Designing a minibinder against a bacterial anti-sigma factor antagonist

Our target is a bacterial anti-sigma factor antagonist, a kind of protein that helps regulate transcription. Its site is a largely helical surface, with leucines, methionines and other nonpolar side chains bordered by charged residues and loops.

Here is the target sequence: MEMTILRRNDRNGVVVAFLKGIVDGESAQMFEKKIIDLIAQEDKFFIINMSETEYITSAGLRSFLVIGKLLRGRRGRIAVSNFNESVGEVFKMMNFDSLFAMYTTEEEALGAICSPGPETTVY

And here is the starting binder, 68 residues long: DDEEEDEAEEEKREMRKFLKRLKKIAKSAVKRLKKNMPEKKRLIDILEEFYDILDDALENGDEFFFNV

This is the structural model for those sequences.
Amino acid sequence: MEMTILRRNDRNGVVVAFLKGIVDGESAQMFEKKIIDLIAQEDKFFIINMSETEYITSAGLRSFLVIGKLLRGRRGRIAVSNFNESVGEVFKMMNFDSLFAMYTTEEEALGAICSPGPETTVY
Amino acid sequence: DDEEEDEAEEEKREMRKFLKRLKKIAKSAVKRLKKNMPEKKRLIDILEEFYDILDDALENGDEFFFNV
């Protein structure tokens, strides 16, 4: 697996991570560690662009849970975009679409994460 | 006695409840796949392995989930 990190300073400093290949045991740990390091450097908003991700394993699913928990504790967010049918099916079967924001395109994810609905009534 | 200790215990209870729910979802998904789409062996294997990961975390207290 290859991973590329881009920071969108024009979009509130949102971090976009590109995962290329298969998210398996060793590569899932690398992904997890890299995101944790970025969280420690005070990044809070992440989009995982999976346009080149072939498929995800059980270890990859665990890494998403770990990252999601860490970001919730820091009032951050993680979204997933551009997933293929294989990845989307796994996420849907596990109801991950109720845990993580999922978007067809990176632009949709950017729009949502940068503008979380300021007109929404707060309780 | 301490309000902070009660909150920490409640957070651990909620995390355990969450992981148990995910285990149930994975188990149910595997059961349906084996019955209706047995040819999806890779998907079945992924979900079975994920169930095992969740079960191990609950039994042994995974530090990332429970802040141990």

The binder meets the site with two helices and adjoining loops. Every structure here is computed, and every effect on binding is a prediction rather than a measurement. Each trial makes its swaps in the best design so far and is compared with it.

We begin with p.Leu43Pro and p.Glu49Arg, which are predicted to weaken binding greatly. In the binder's second helix, Leu43 rests against target Glu89 and Val90, while Glu49 hydrogen bonds to target Ser58. The variant has no reliable placement, so its contacts are unknown. Proline may disrupt the helix, and arginine reverses a charge; either could be responsible.

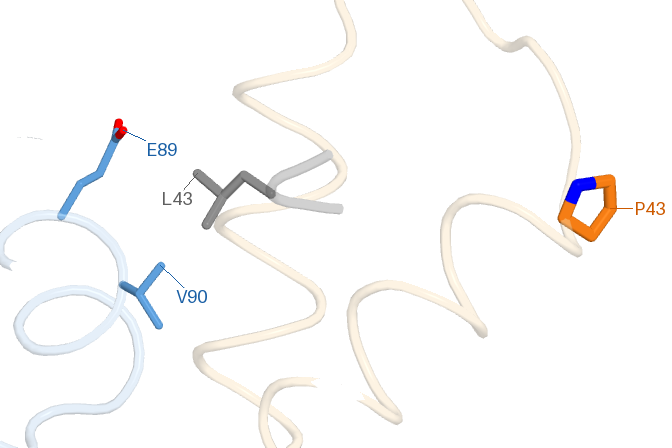
The p.Leu43Pro swap near target Glu89 and Val90, with the variant laid onto the earlier pose, the old side chain gray, the new one orange and target residues blue. Only one of the repeated predictions is pictured each time, with dashes for its possible hydrogen bonds; a bond that most other predictions lack is treated as absent in the text.

Next, p.Ile25Met with p.Glu49Leu ranks far worse. Ile25, in the binder's first helix, normally touches target Met94 and Asn95. Methionine is more flexible, and leucine cannot make the binder's hydrogen bond to target Ser58, but without a trustworthy pose these remain possible explanations.

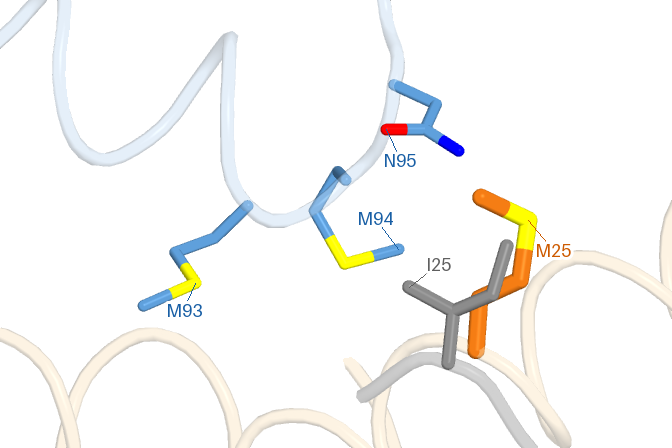
The p.Ile25Met swap beside target Met93, Met94 and Asn95.

In the binder's tail, p.Asp62Phe and p.Phe65Leu are expected to hurt. Binder Asp62 forms a salt bridge with target Arg62, whereas its replacement finds no lasting partner. Binder Phe65 covers target Arg62, Leu65 and Val66, but leucine only grazes the arginine and valine. The tail seems to need its charge, its ring, or both.

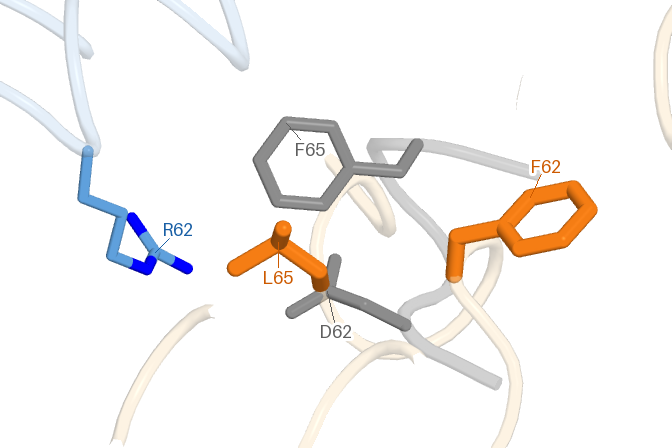
The p.Phe65Leu and p.Asp62Phe swaps near target Arg62, with the old binder laid onto the new pose.

The loop swaps p.Lys40Asp and p.Asp62Glu rank worse. Binder Lys40 pairs with target Glu89, which an aspartate would tend to repel, and that salt bridge disappears. So does the one to target Arg62, although glutamate keeps the negative charge, suggesting that geometry matters too. A new bridge from binder Glu11 to target Lys69 apparently cannot compensate.

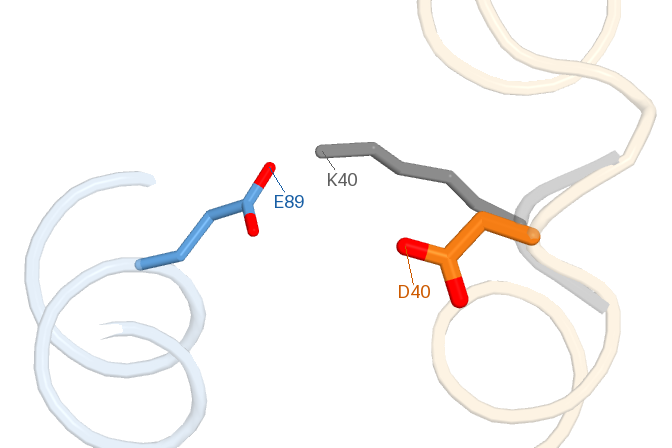
The p.Lys40Asp swap beside target Glu89.

With p.Arg42Leu and p.Glu49Tyr, predicted binding weakens sharply. Binder Arg42 lies against target Tyr55, and binder Glu49 is the partner of target Ser58. Both charges are now gone from the second helix, and the complex cannot be modelled with confidence. Glu49 is becoming a suspect, though it has not changed alone.

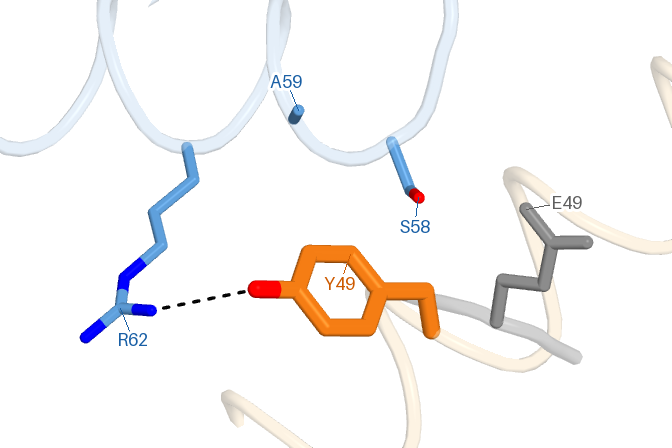
The p.Glu49Tyr swap near target Ser58, Ala59 and Arg62.

Now take p.Phe18Tyr and p.Ile46Arg, a pair that ranks far worse. In the binder, Phe18 meets target Leu65 and Leu99, and Ile46 meets target Thr57. No dependable pose emerges. A hydroxyl among leucines could be costly, as could a long, charged side chain in place of a compact one.

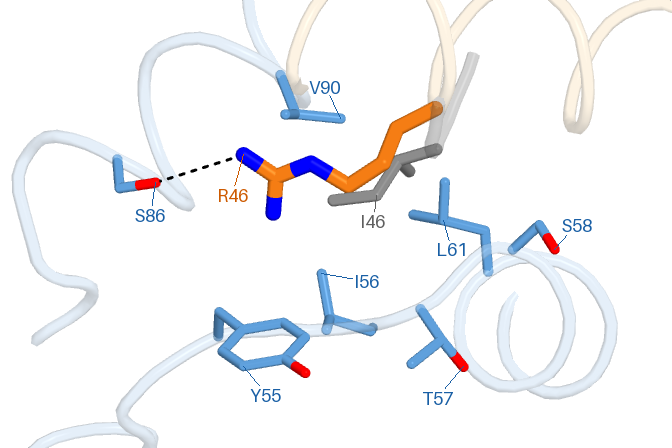
The p.Ile46Arg swap among target Tyr55, Thr57, Leu61, Val90 and their neighbors.

The combination of p.Leu43Phe and p.Phe50Leu is expected to hurt badly. Binder Phe50 sits centrally, touching target Ser58, Leu61, Arg62, Leu65, Met94 and Phe96; leucine retains only Leu61 and Met94. Meanwhile, the new ring at binder position 43 leaves target Val90 for Ser86 and Met93, keeping Glu89. Moving bulk from the center to the edge probably spoils the fit.

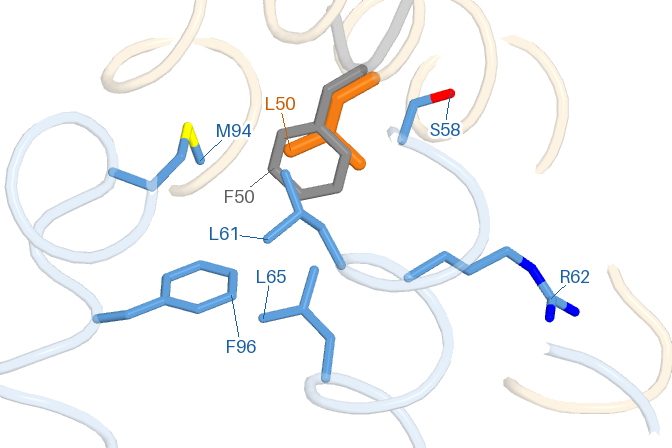
The p.Phe50Leu swap facing target Ser58, Leu61, Arg62, Leu65, Met94 and Phe96.

Pairing p.Leu22Ser with p.Phe50Leu is predicted to weaken binding. This time the leucine reaches target Leu61, Arg62, Leu65 and Met94, but still misses Ser58 and Phe96. Serine at binder position 22 keeps target Leu65 and loses Met94. Both swaps shrink side chains over a greasy surface, plausibly leaving it underfilled.

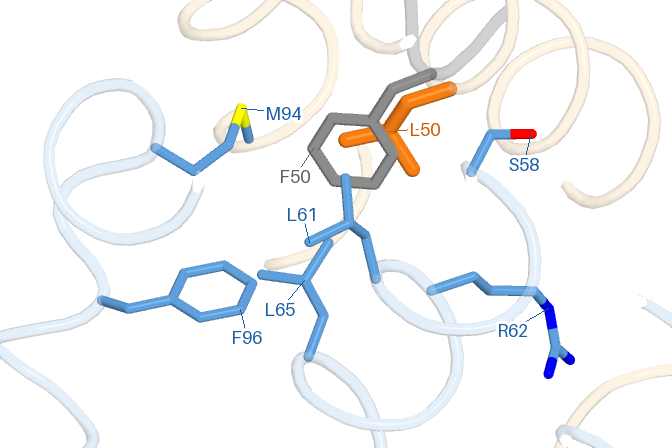
The p.Phe50Leu swap amid target Leu61, Leu65, Met94, Phe96 and nearby residues.

The trial of p.Ala29Val and p.Phe65Pro ranks worse. In the binder's first helix, valine touches target Met93 just as alanine does. In the tail, proline keeps only target Val66, giving up Arg62 and Leu65. Binder Phe64 moves onto those residues, but the Asp62 salt bridge is lost. Again, the ring at binder position 65 looks useful.

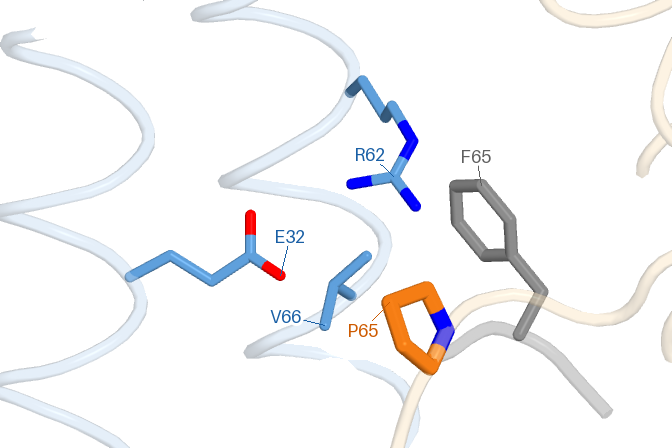
The p.Phe65Pro swap near target Glu32, Arg62 and Val66, with the old binder laid onto the new pose.

Then come p.Lys34Arg and p.Ile46Thr, which are predicted to strengthen binding. Binder position 34 has no persistent target contact with either side chain. Threonine at 46 preserves isoleucine's contact with target Thr57 and adds a hydrogen bond to Tyr55. Backbone hydrogen bonds also appear between binder Arg42 and target Tyr55, and between binder Phe65 and target Lys69. A small polar residue seems suited to this target loop, although its effect is not isolated. Both swaps carry forward.

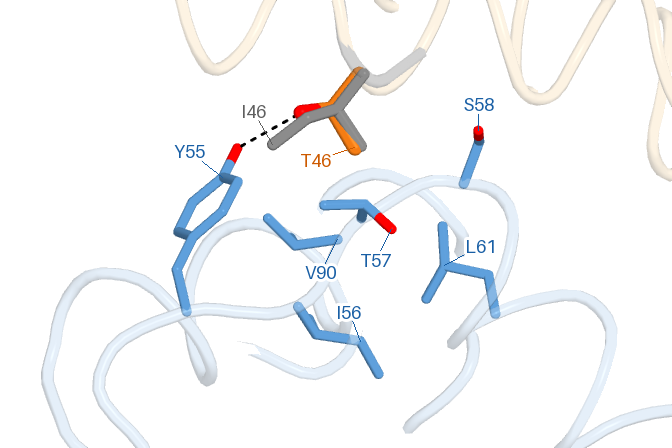
The p.Ile46Thr swap beside target Tyr55, Ile56, Thr57 and Ser58.

On that background, p.Phe18Leu and p.Phe64Ala rank better. Binder Phe18 touches target Leu65, Leu99 and Val122 at this stage; leucine keeps Leu99 and trades the others for Tyr123. Nearby, binder Leu22 gains target Phe96 and Leu99, so perhaps the smaller neighbor lets it settle in. In the tail, alanine contacts target Val66 just as the ring did. We cannot divide the credit, and both swaps join the best design so far.

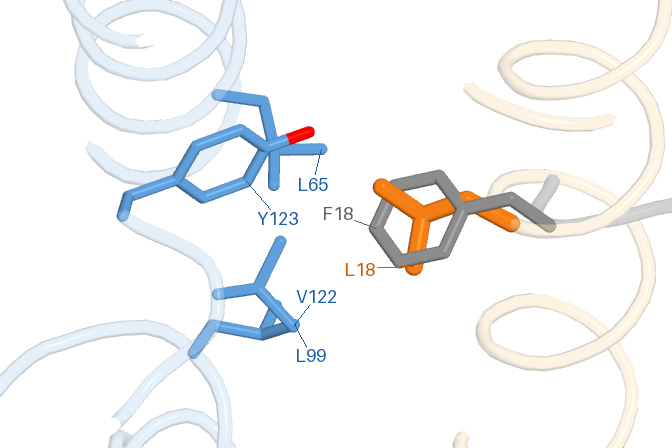
The p.Phe18Leu swap near target Leu65, Leu99, Val122 and Tyr123.

The swaps p.Lys40Met and p.Glu49Arg are expected to hurt a great deal, and they leave no convincing pose. Methionine cannot replace the binder's salt bridge to target Glu89. Binder Glu49 only brushes target Ser58 in the best design so far, so that contact hardly explains why every pair replacing it fares poorly. Its negative charge near target Arg62 may matter.

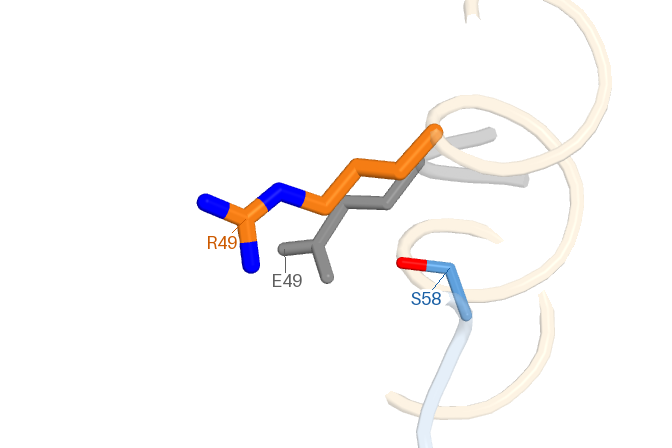
The p.Glu49Arg swap beside target Ser58.

With p.Lys23Arg and p.Ala29Arg, the design ranks about the same. Binder position 23 stays off the target. Ala29 now only skims target Met93, whereas arginine lies along it and hydrogen bonds to its backbone and to target Asn95. Binder Leu43 and Leu47 also gain that methionine, but Leu33 loses it, so the changes may cancel. Neither swap is kept.

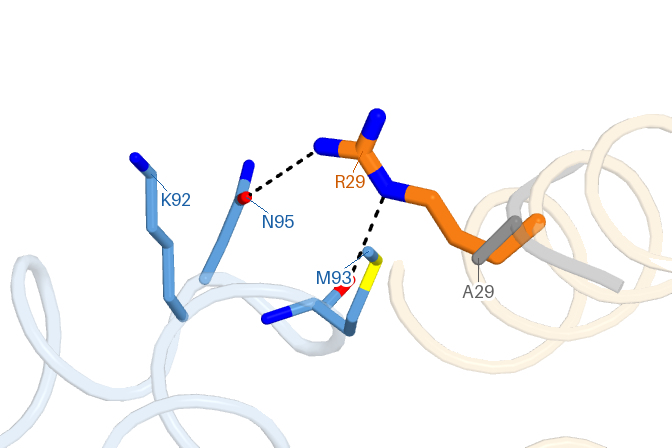
The p.Ala29Arg swap near target Lys92, Met93 and Asn95.

Combining p.Ala29Arg with p.Asn67Glu leaves predicted binding essentially unchanged. The arginine makes the same hydrogen bonds, and binder Leu33 again loses target Met93. In the tail, glutamate only grazes target Lys69, as asparagine does, and no salt bridge results despite the opposite charges. This pair is also set aside.

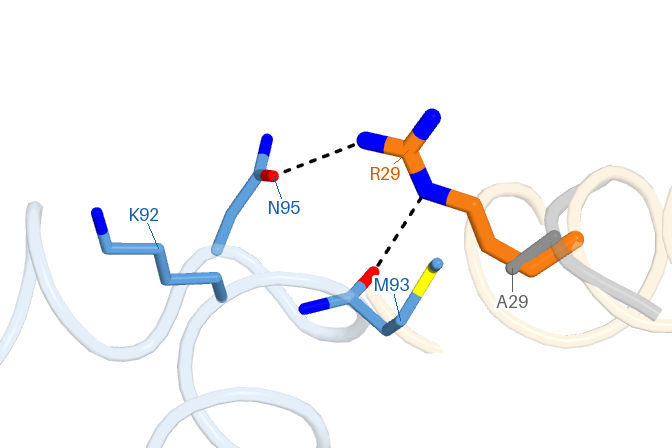
The p.Ala29Arg swap with target Lys92, Met93 and Asn95 alongside.

For p.Ile25Thr with p.Ala29Arg, the ranking again holds level. Threonine keeps target Met94 but loses Asn95, which the arginine engages along with Met93. Binder Leu22 slips off target Phe96, and Leu33 off Met93. Extra hydrogen bonds here may bring little because they compete with water. The best design so far stands.

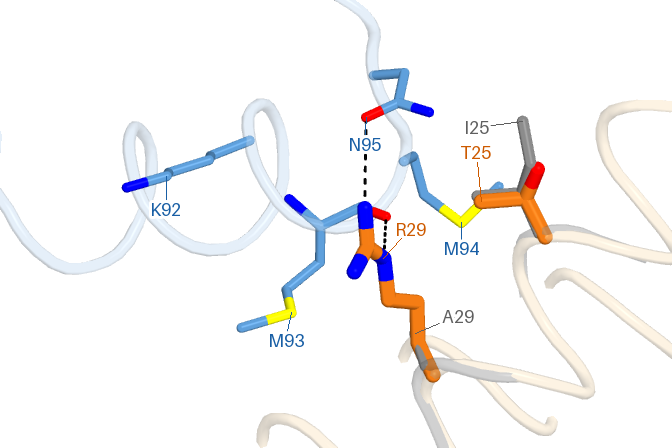
The p.Ile25Thr and p.Ala29Arg swaps beside target Lys92, Met93, Met94 and Asn95.

The first-helix swaps p.Leu22Ile and p.Leu33Ala are predicted to weaken binding. Isoleucine holds target Leu65 and Leu99 but loses Met94 and Phe96, suggesting that where the side chain branches matters. Alanine scarcely reaches target Met93, which leucine covered. Binder Ala29 and Arg32 take up contact with that methionine, apparently without making up the difference.

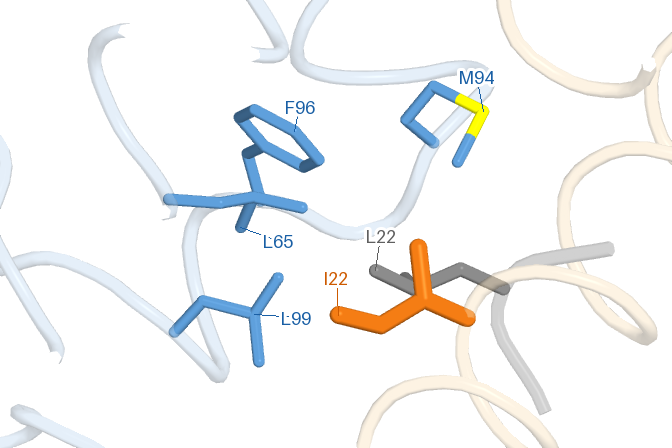
The p.Leu22Ile swap facing target Leu65, Met94, Phe96 and Leu99.

The best design overall therefore carries p.Phe18Leu, p.Lys34Arg, p.Ile46Thr and p.Phe64Ala. It ranks far better than the start, and its interface is predicted with confidence.

Here is its sequence: DDEEEDEAEEEKREMRKLLKRLKKIAKSAVKRLRKNMPEKKRLIDTLEEFYDILDDALENGDEAFFNV

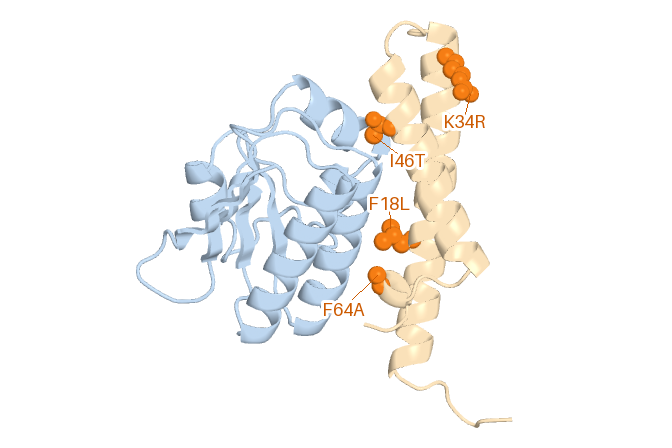
The final complex, with the target pale blue, the binder pale orange and side chains that differ from the start as orange spheres.

So what does this target want? Remembering that every swap was tested in a pair, the predictions favor a well-fitted nonpolar center: binder Phe50 and Leu22 over target Leu65, Met94 and Phe96, with Leu18 beside target Leu99. Binder Leu33 and Leu43 cover target Met93 and Val90, respectively. In the tail, position 65 seems to need its ring, while alanine suffices at 64.

Around that center, the predictions favor a small polar binder Thr46 by target Tyr55, a positive binder Lys40 opposite target Glu89, and a negative binder Asp62 opposite target Arg62. Binder Glu49 is best left alone, though the reason is uncertain. They argue against shrinking binder positions 22 and 50, putting proline or a ring at 43 or arginine at 46, and disturbing the salt bridges. Extra hydrogen bonds from binder position 29 bring no expected gain.